# Designing a nanobody against a uS5 acetyltransferase

The target is [ribosomal protein uS5]-alanine N-acetyltransferase from Pseudomonadota, an enzyme that acetylates the N-terminus of a small-subunit ribosomal protein.

Target sequence: MSPIQITTPRLLLDIVSPENAHLLAAWDDQNRRHLAPWEPVRDLEWYAPESYTQRQQQALTQFAAGTALPLVLHDRLSGDIVGRCNYSNIVRGPFLACNLGYSLAAAWQGKGLMAEALKAANNYVFNELGLHRIMAAYMPANTRSARLLARLGFEREGLARSYLCIAGQWEDHVLTALINPGAGRV

The site joins the target's N-terminal segment to a nearby strand and loop, and the binder is a 122-residue nanobody.

Starting sequence: QVQLQESGGGLVQAGGSLRLSCAASGRTSNIKGMGWFRQAPGKEREFVAAVFISIGRTYNADSVKGRFTISRDNAKNTVSLQMNSLKPEDTAVYYCAAAQYDDDTGTVKEYWGQGTQVTVSS

Structure prediction before any mutation:
Amino acid sequence: MSPIQITTPRLLLDIVSPENAHLLAAWDDQNRRHLAPWEPVRDLEWYAPESYTQRQQQALTQFAAGTALPLVLHDRLSGDIVGRCNYSNIVRGPFLACNLGYSLAAAWQGKGLMAEALKAANNYVFNELGLHRIMAAYMPANTRSARLLARLGFEREGLARSYLCIAGQWEDHVLTALINPGAGRV
Amino acid sequence: QVQLQESGGGLVQAGGSLRLSCAASGRTSNIKGMGWFRQAPGKEREFVAAVFISIGRTYNADSVKGRFTISRDNAKNTVSLQMNSLKPEDTAVYYCAAAQYDDDTGTVKEYWGQGTQVTVSS
Repeated sequence: MSPIQITTPRLLLDIVSPENAHLLAAWDDQNRRHLAPWEPVRDLEWYAPESYTQRQQQALTQFAAGTALPLVLHDRLSGDIVGRCNYSNIVRGPFLACNLGYSLAAAWQGKGLMAEALKAANNYVFNELGLHRIMAAYMPANTRSARLLARLGFEREGLARSYLCIAGQWEDHVLTALINPGAGRV
Repeated sequence: QVQLQESGGGLVQAGGSLRLSCAASGRTSNIKGMGWFRQAPGKEREFVAAVFISIGRTYNADSVKGRFTISRDNAKNTVSLQMNSLKPEDTAVYYCAAAQYDDDTGTVKEYWGQGTQVTVSS
């Protein structure tokens, strides 16, 4: 059983249990080509079934430790995985911030699903985890991400040169952040 | 084609309990999930609870967490919603819904029941 469930009108967000990690493997197989231009290259061992199980075991540990929130998006009725949103590098103290990454299946794009998910998940990060700042970065060519993040209230902070190695090349990224609108949350 | 039949609605005092039931009939193979939604007067339809049939995983909306429990009976293609500690704000028409994978089109189709009224008096 997932230690967290966030519901929206169309989605369930949770952490996929290790015994169901094969569902993530199937999702990756269906979506790898669509997502490859925007993601780091992975070796074959990353795609091994045991690796999926181990990563989900680590996901539960990281959530319990408060260092990550690795959410998966499910259709509310069928349970089909439609995407991911992962909050990583949670650091507390005077920082109270994290990094956000997300991906959506091609068949589910254009329906506002990621905006719906991130609105609910950002509220959880601010209100339940008590963080102050969510950082997100996107390649300049990724206009879909630019529009989504702007719609959610993320504001540009700069350009990080050679920020990530994506599809075998070091790519610049636009840096953005969303600040917790709540007063006095420390 | 799936037909959904709800039962178990009615009038109950606040703090009370009701159990809703929904039976699926017709072509019931490849049902991926079943669940409950509700619509109060003047409000949008909202998610209540669902179960993913193939793995038996259940989940509830935050507004009913800890009070409502969805369960299913595989042999009867039936899902039930046990509603405890009912509040006046739970008053709504409750709809059963099912998601079915259609092998012919490769898509998931949604089917809906006619709804059953639940009224919680203060």

No experiment stands behind the structures or outcomes described here; all are computed predictions. Residues are numbered sequentially along each chain, without an antibody numbering scheme.

The site centres on target loop residues R76, L77, S78, G79 and D80. In the starting model, binder F37, F47, F52, Y59 and A99 lie against this loop. Salt bridges link binder K32, R57 and E110 to target D80, D14 and R76, respectively. Each trial edits the best design so far and is compared with it.

## The target's central loop and N-terminal segment

Trial 1 makes G33->Y, and predicted affinity falls far below that of the starting design. In CDR1, G33 only grazes target L77 and S78, and the variant cannot be placed reliably on the target. Glycine has no side chain, so its sparse contact may conceal a space too tight for a ring.

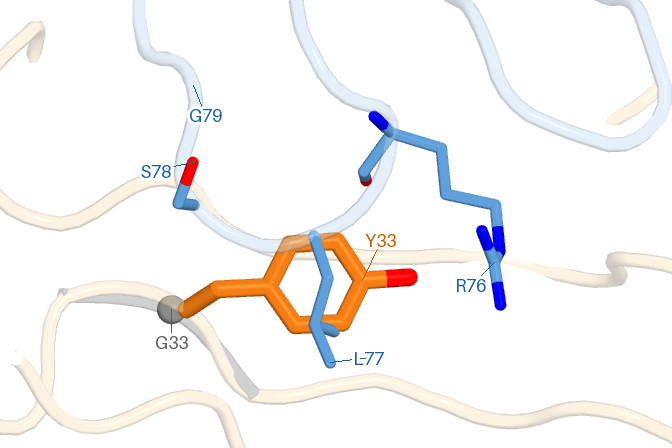
G33->Y, with the old residue gray, the new side chain orange and target R76, L77, S78 and G79 blue. In every panel, a dashed line is a polar contact in that particular model; some don't hold up in repeat predictions, and the text doesn't count them.

Relative to the starting design, A99->P in trial 2 is predicted to bind far worse. In CDR3, A99 rests against target L77 and S78, whereas proline gives no convincing complex. Proline restricts the backbone and removes its amide hydrogen, which may distort this contact.

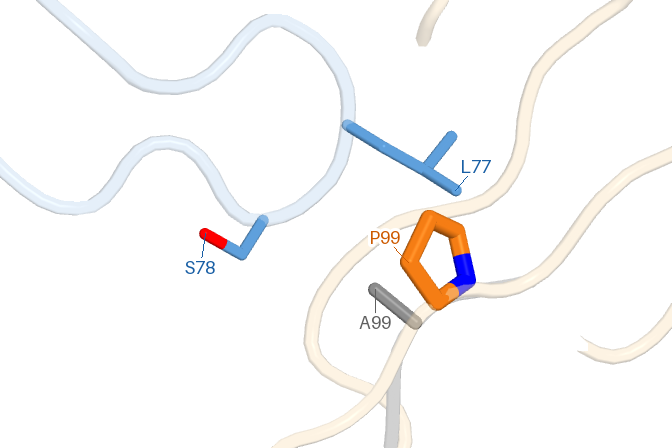
A99->P beside target L77 and S78.

In trial 3, T58->A yields a binder predicted to grip the target more firmly. This CDR2 position gives up its backbone hydrogen bond to target Q5, and binder N60 forms one instead. Binder F52 also loses its packing with target H74. These exchanges do not clearly explain the gain. The edit is carried forward.

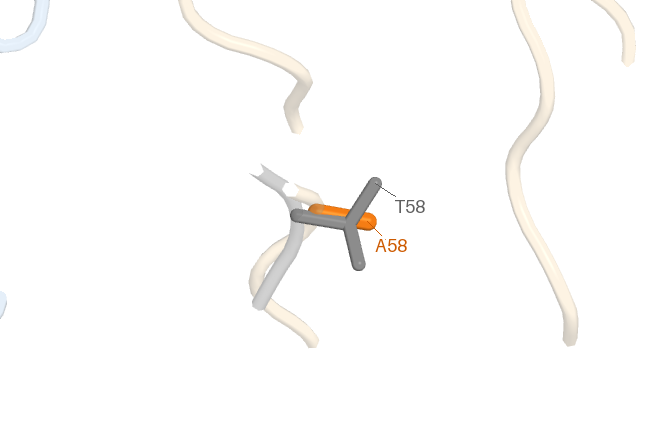
A close view of T58->A.

The binder bearing G33->M/R57->M, in trial 4, is expected to engage the target far less tightly. Beforehand, G33 brushes target L77, while R57 in CDR2 lies against target S2 and pairs with D14. Afterwards, no dependable binding arrangement emerges. Crowding or the lost charge could be responsible, and this trial cannot separate them.

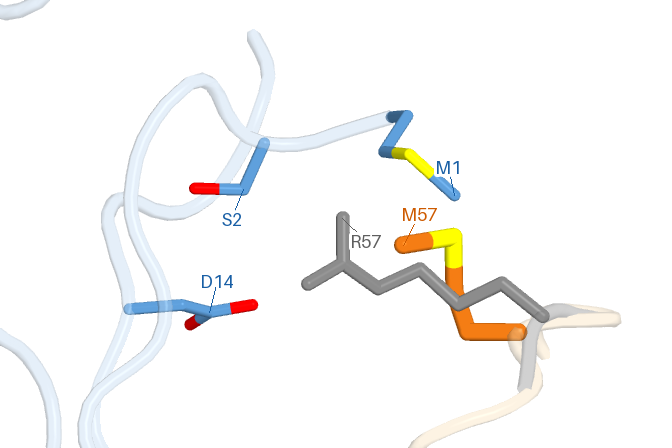
R57->M near target M1, S2 and D14.

Trial 5 sets G33->K/A97->N against the best design so far, which keeps a large predicted advantage. G33 borders target L77 and A97 in CDR3 packs against it, but the variant's position is uncertain. Larger, polar side chains plausibly make poor neighbours for this leucine.

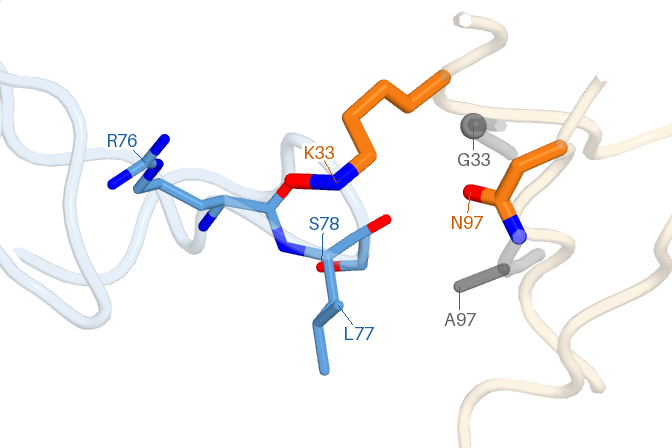
G33->K/A97->N beside target R76, L77 and S78.

The predicted effect of R57->M alone, in trial 6, is that binding stays about the same. Methionine loses the salt bridge to target D14 and only skims S2, and the bond from binder N60 to target Q5 disappears. These contacts therefore seem dispensable, which points to G33->M as the main problem in trial 4. R57 is retained.

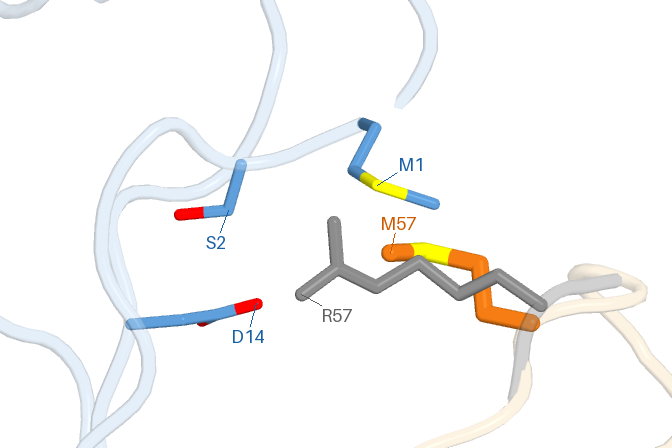
R57->M with target M1, S2 and D14.

## CDR2 and the base of CDR3

Trial 7 makes S54->I/A58->L/E110->S, and computed affinity is greatly diminished. S54 and A58 lightly touch target N20 and Q5, respectively, while E110 pairs with target R76 and packs against L77. The variant has no trustworthy placement. Serine would ease repulsion from target D75 but sacrifice the salt bridge, and the added CDR2 bulk may also matter.

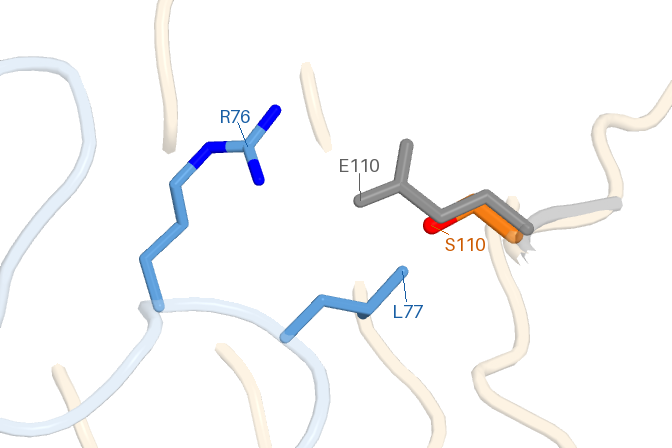
E110->S beside target R76 and L77.

Relative to the best design so far, I55->T/A99->G in trial 8 is modelled to bind far worse. I55 lies against target H74, and A99 against L77 and S78; the new contacts cannot be assigned. Both edits remove nonpolar surface, and glycine adds flexibility, so either could contribute.

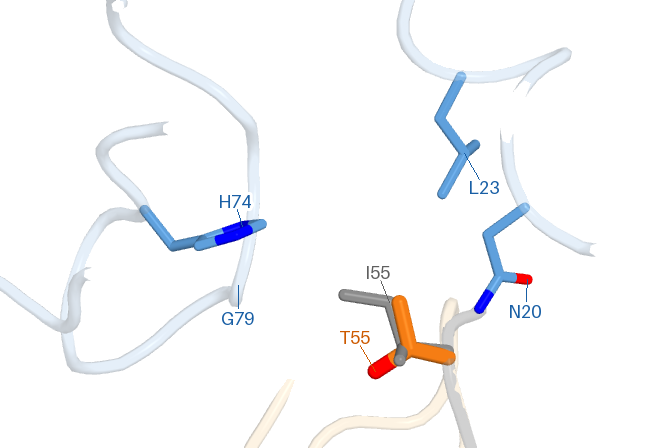
I55->T among target N20, L23, H74 and G79.

In trial 9, G33->D/A97->P/A98->Y yields a binder expected to grip far less firmly. All three original residues adjoin target L77, with A97 packing against it, and no reliable complex is found once they change. A charge, a backbone constraint and a large ring arrive together, so the cause remains unresolved.

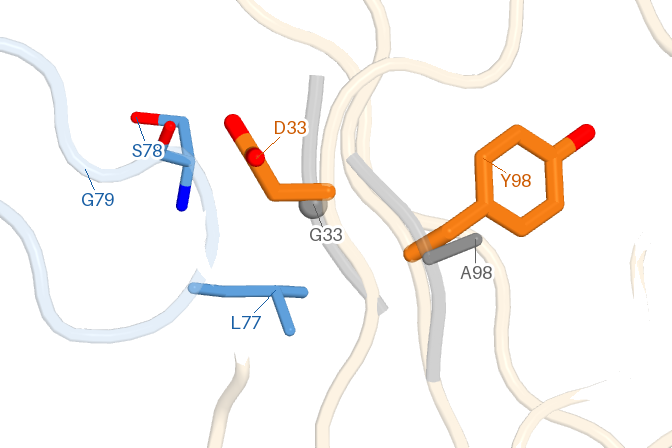
G33->D/A98->Y near target L77, S78 and G79.

The binder bearing A99->Y, in trial 10, is predicted to engage the target far less tightly. Alanine's fit against target L77 and S78 gives way to an uncertain placement. Together with the proline result, this suggests that the position needs a small side chain on an undistorted backbone.

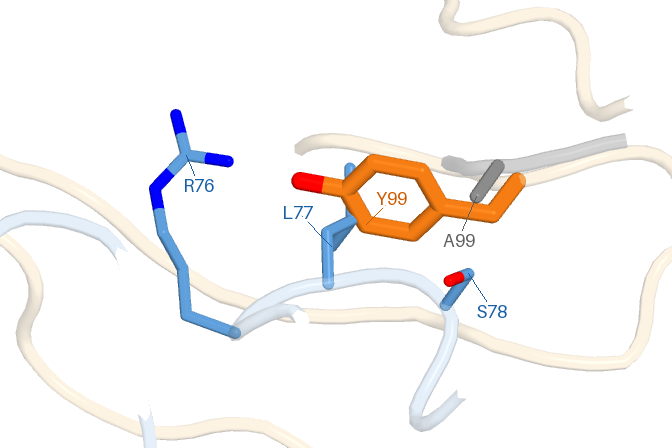
A99->Y beside target R76, L77 and S78.

Trial 11 compares S54->F/Y59->H/E110->V with the best design so far, and the predicted advantage stays with the latter. F54 grazes target L23 instead of N20. H59 keeps tyrosine's packing against target L12, but trades Q5 and D14 for R76, moving its hydrogen bond from D14 to the R76 backbone. V110 still meets target L77 but cannot pair with R76.

Elsewhere, binder A50 gains packing with target L77 and binder D62 hydrogen-bonds to target T7, while binder F47 and N60 lose their contacts with T7 and Q5. The missing salt bridge is a plausible cost, although it is not isolated.

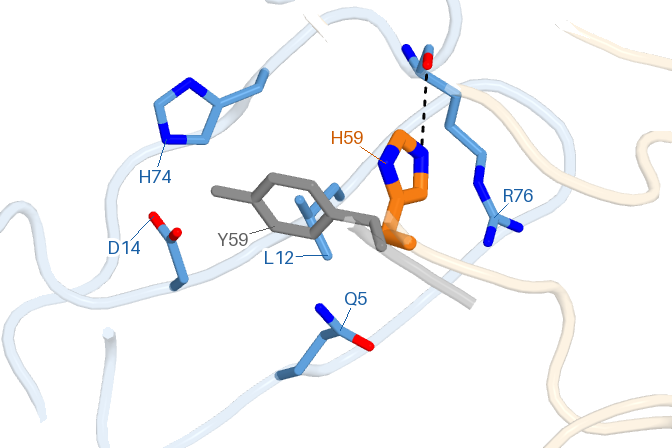
Y59->H among target Q5, L12, D14, H74 and R76.

The expected effect of Y59->F/A99->N, in trial 12, is a large drop in predicted affinity. Phenylalanine lacks the hydroxyl that Y59 can offer target D14, and asparagine puts a polar amide where A99 meets target L77 and S78. Without a credible model of the complex, either explanation remains possible.

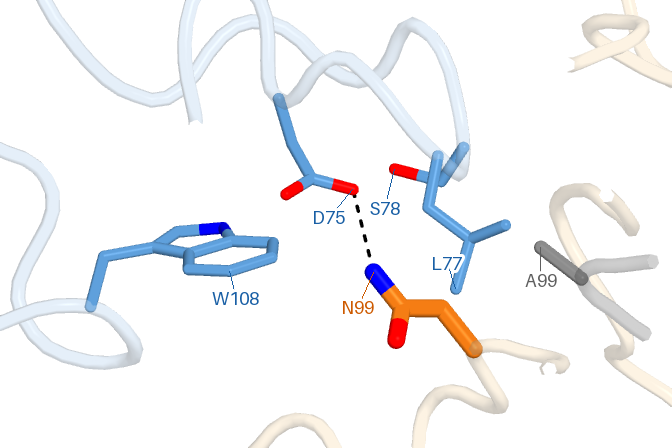
A99->N near target D75, L77, S78 and W108.

## The CDR2 tip and the loops beside it

Trial 13 makes S54->R, and predicted affinity is diminished. Serine brushes target N20, whereas arginine reaches L23 and packs there. Binder F37 gains packing with target L77 as binder A97 loses it, and binder R57 and A58 pick up contacts with target Q5. The long side chain may shift the binder unfavourably despite these additions.

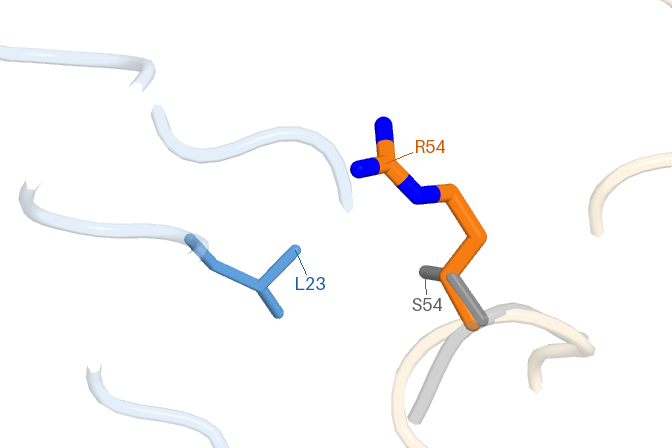
S54->R beside target L23.

Relative to the best design so far, M34->I/F52->S/A97->W in trial 14 is expected to bind far worse. F52 covers target L12 and R76 through G79, while M34 skims target L77 and A97 rests on it. The variant finds no well-defined placement. Stripping nonpolar surface from position 52 and crowding L77 with tryptophan are both plausible causes.

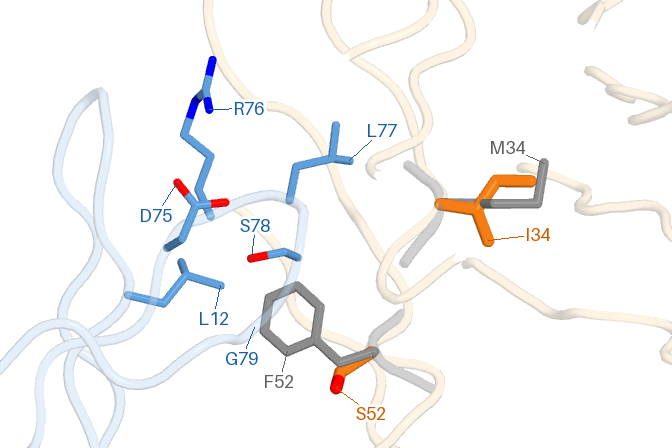
F52->S/M34->I near target L12 and D75 through G79.

In trial 15, F52->I/I55->L/V108->T yields a binder modelled to grip more firmly. I52 keeps packing against target S78 and G79 but relinquishes L12, R76 and L77. L55 preserves the contact with target H74, and T108, like valine, only grazes target S78 and D80. Reshaped nonpolar side chains may fit better, or threonine may suit its polar neighbours, but no edit can be credited alone. All three are carried forward.

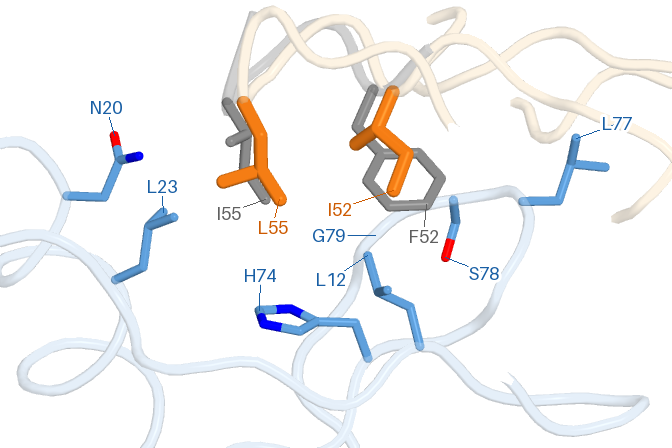
F52->I/I55->L near target L12, H74, L77, S78 and G79.

The binder bearing K32->L/G33->S/A97->E, in trial 16, is expected to engage far less tightly. K32 lies against target S78 and pairs with D80, while G33 and A97 lightly touch target L77. The new contacts are uncertain, but leucine cannot keep the salt bridge, and the other edits may crowd L77 with polar groups.

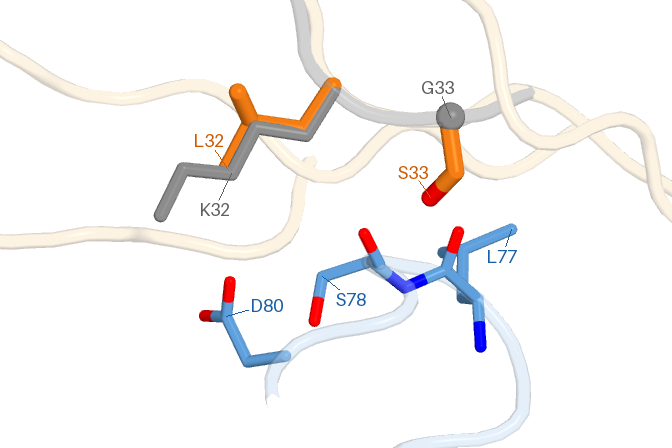
K32->L/G33->S beside target L77, S78 and D80.

Trial 17 sets S54->T/D103->P against the best design so far, and the predicted advantage goes to the variant. Where serine merely brushes target S78, threonine hydrogen-bonds to its backbone. Position 103 in CDR3 makes no consistent target contact before or after. Threonine's branch may orient its hydroxyl, and proline may stiffen CDR3, but their effects are not separated. Both are carried forward.

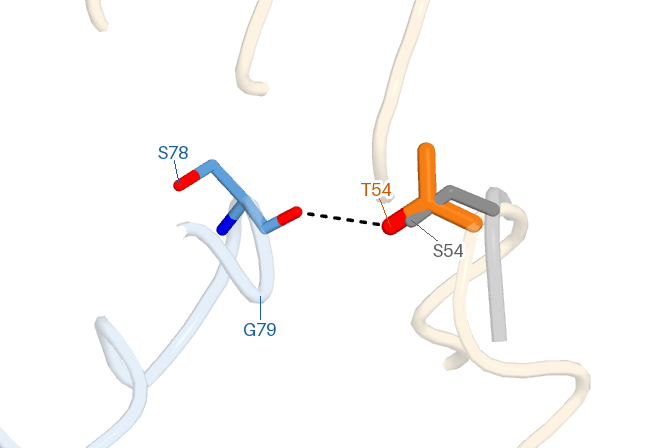
S54->T beside target S78 and G79.

In trial 18, G35->S/L55->F/T108->G is predicted to weaken binding greatly. G35 borders target L77, L55 rests against target H74, and T108 skims target S78 and D80. The variant cannot be positioned with confidence. Added bulk at 35 or 55, or a looser CDR3, could account for the loss.

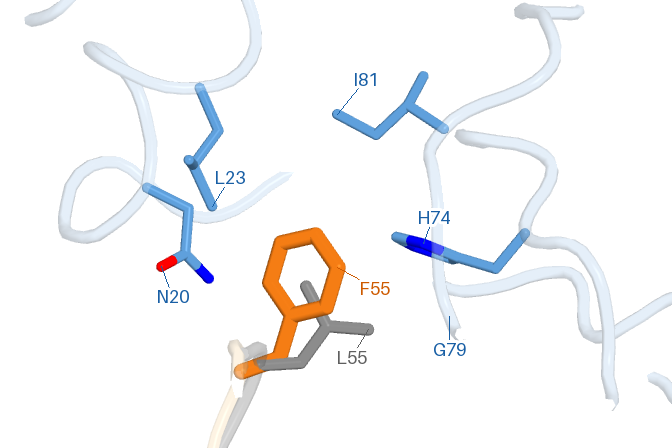
L55->F among target N20, L23, H74, G79 and I81.

## The whole interface

The best design overall comes from trial 17. It carries F52->I/S54->T/I55->L/T58->A/D103->P/V108->T and is predicted to bind far better than the start.

Final sequence: QVQLQESGGGLVQAGGSLRLSCAASGRTSNIKGMGWFRQAPGKEREFVAAVIITLGRAYNADSVKGRFTISRDNAKNTVSLQMNSLKPEDTAVYYCAAAQYDPDTGTTKEYWGQGTQVTVSS

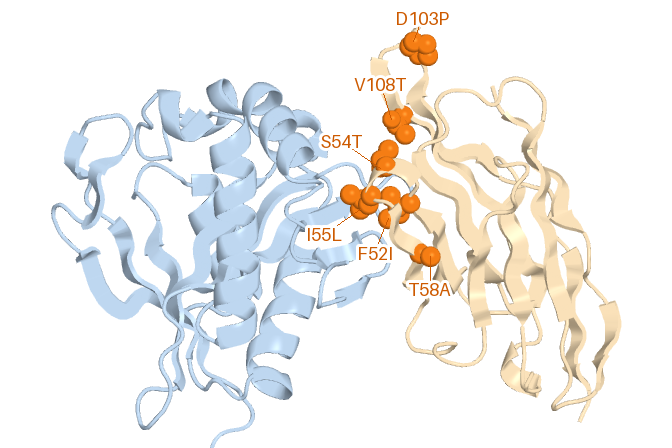
The final complex, with the target pale blue, the binder pale orange and side chains that differ from the start as orange spheres.

The predictions favor a binder that leaves room for target L77 and S78. The evidence is clearest for G33 and A99, while support for small residues at binder positions 35 and 97 comes only from combined edits. Around this centre, they favor keeping positive K32 opposite target D80 and negative E110 opposite target R76, although neither is tested alone. Aromatic binder residues F37 and Y59 also lie against R76, whereas the salt bridge from binder R57 appears optional.

In CDR2, the favored combination has medium-sized nonpolar residues at 52 and 55, against target G79 and H74, a small hydrogen-bonding residue at 54, and alanine at 58. The predictions disfavor arginine at 54, proline at 99 and, above all, bulky side chains at 33 or 99.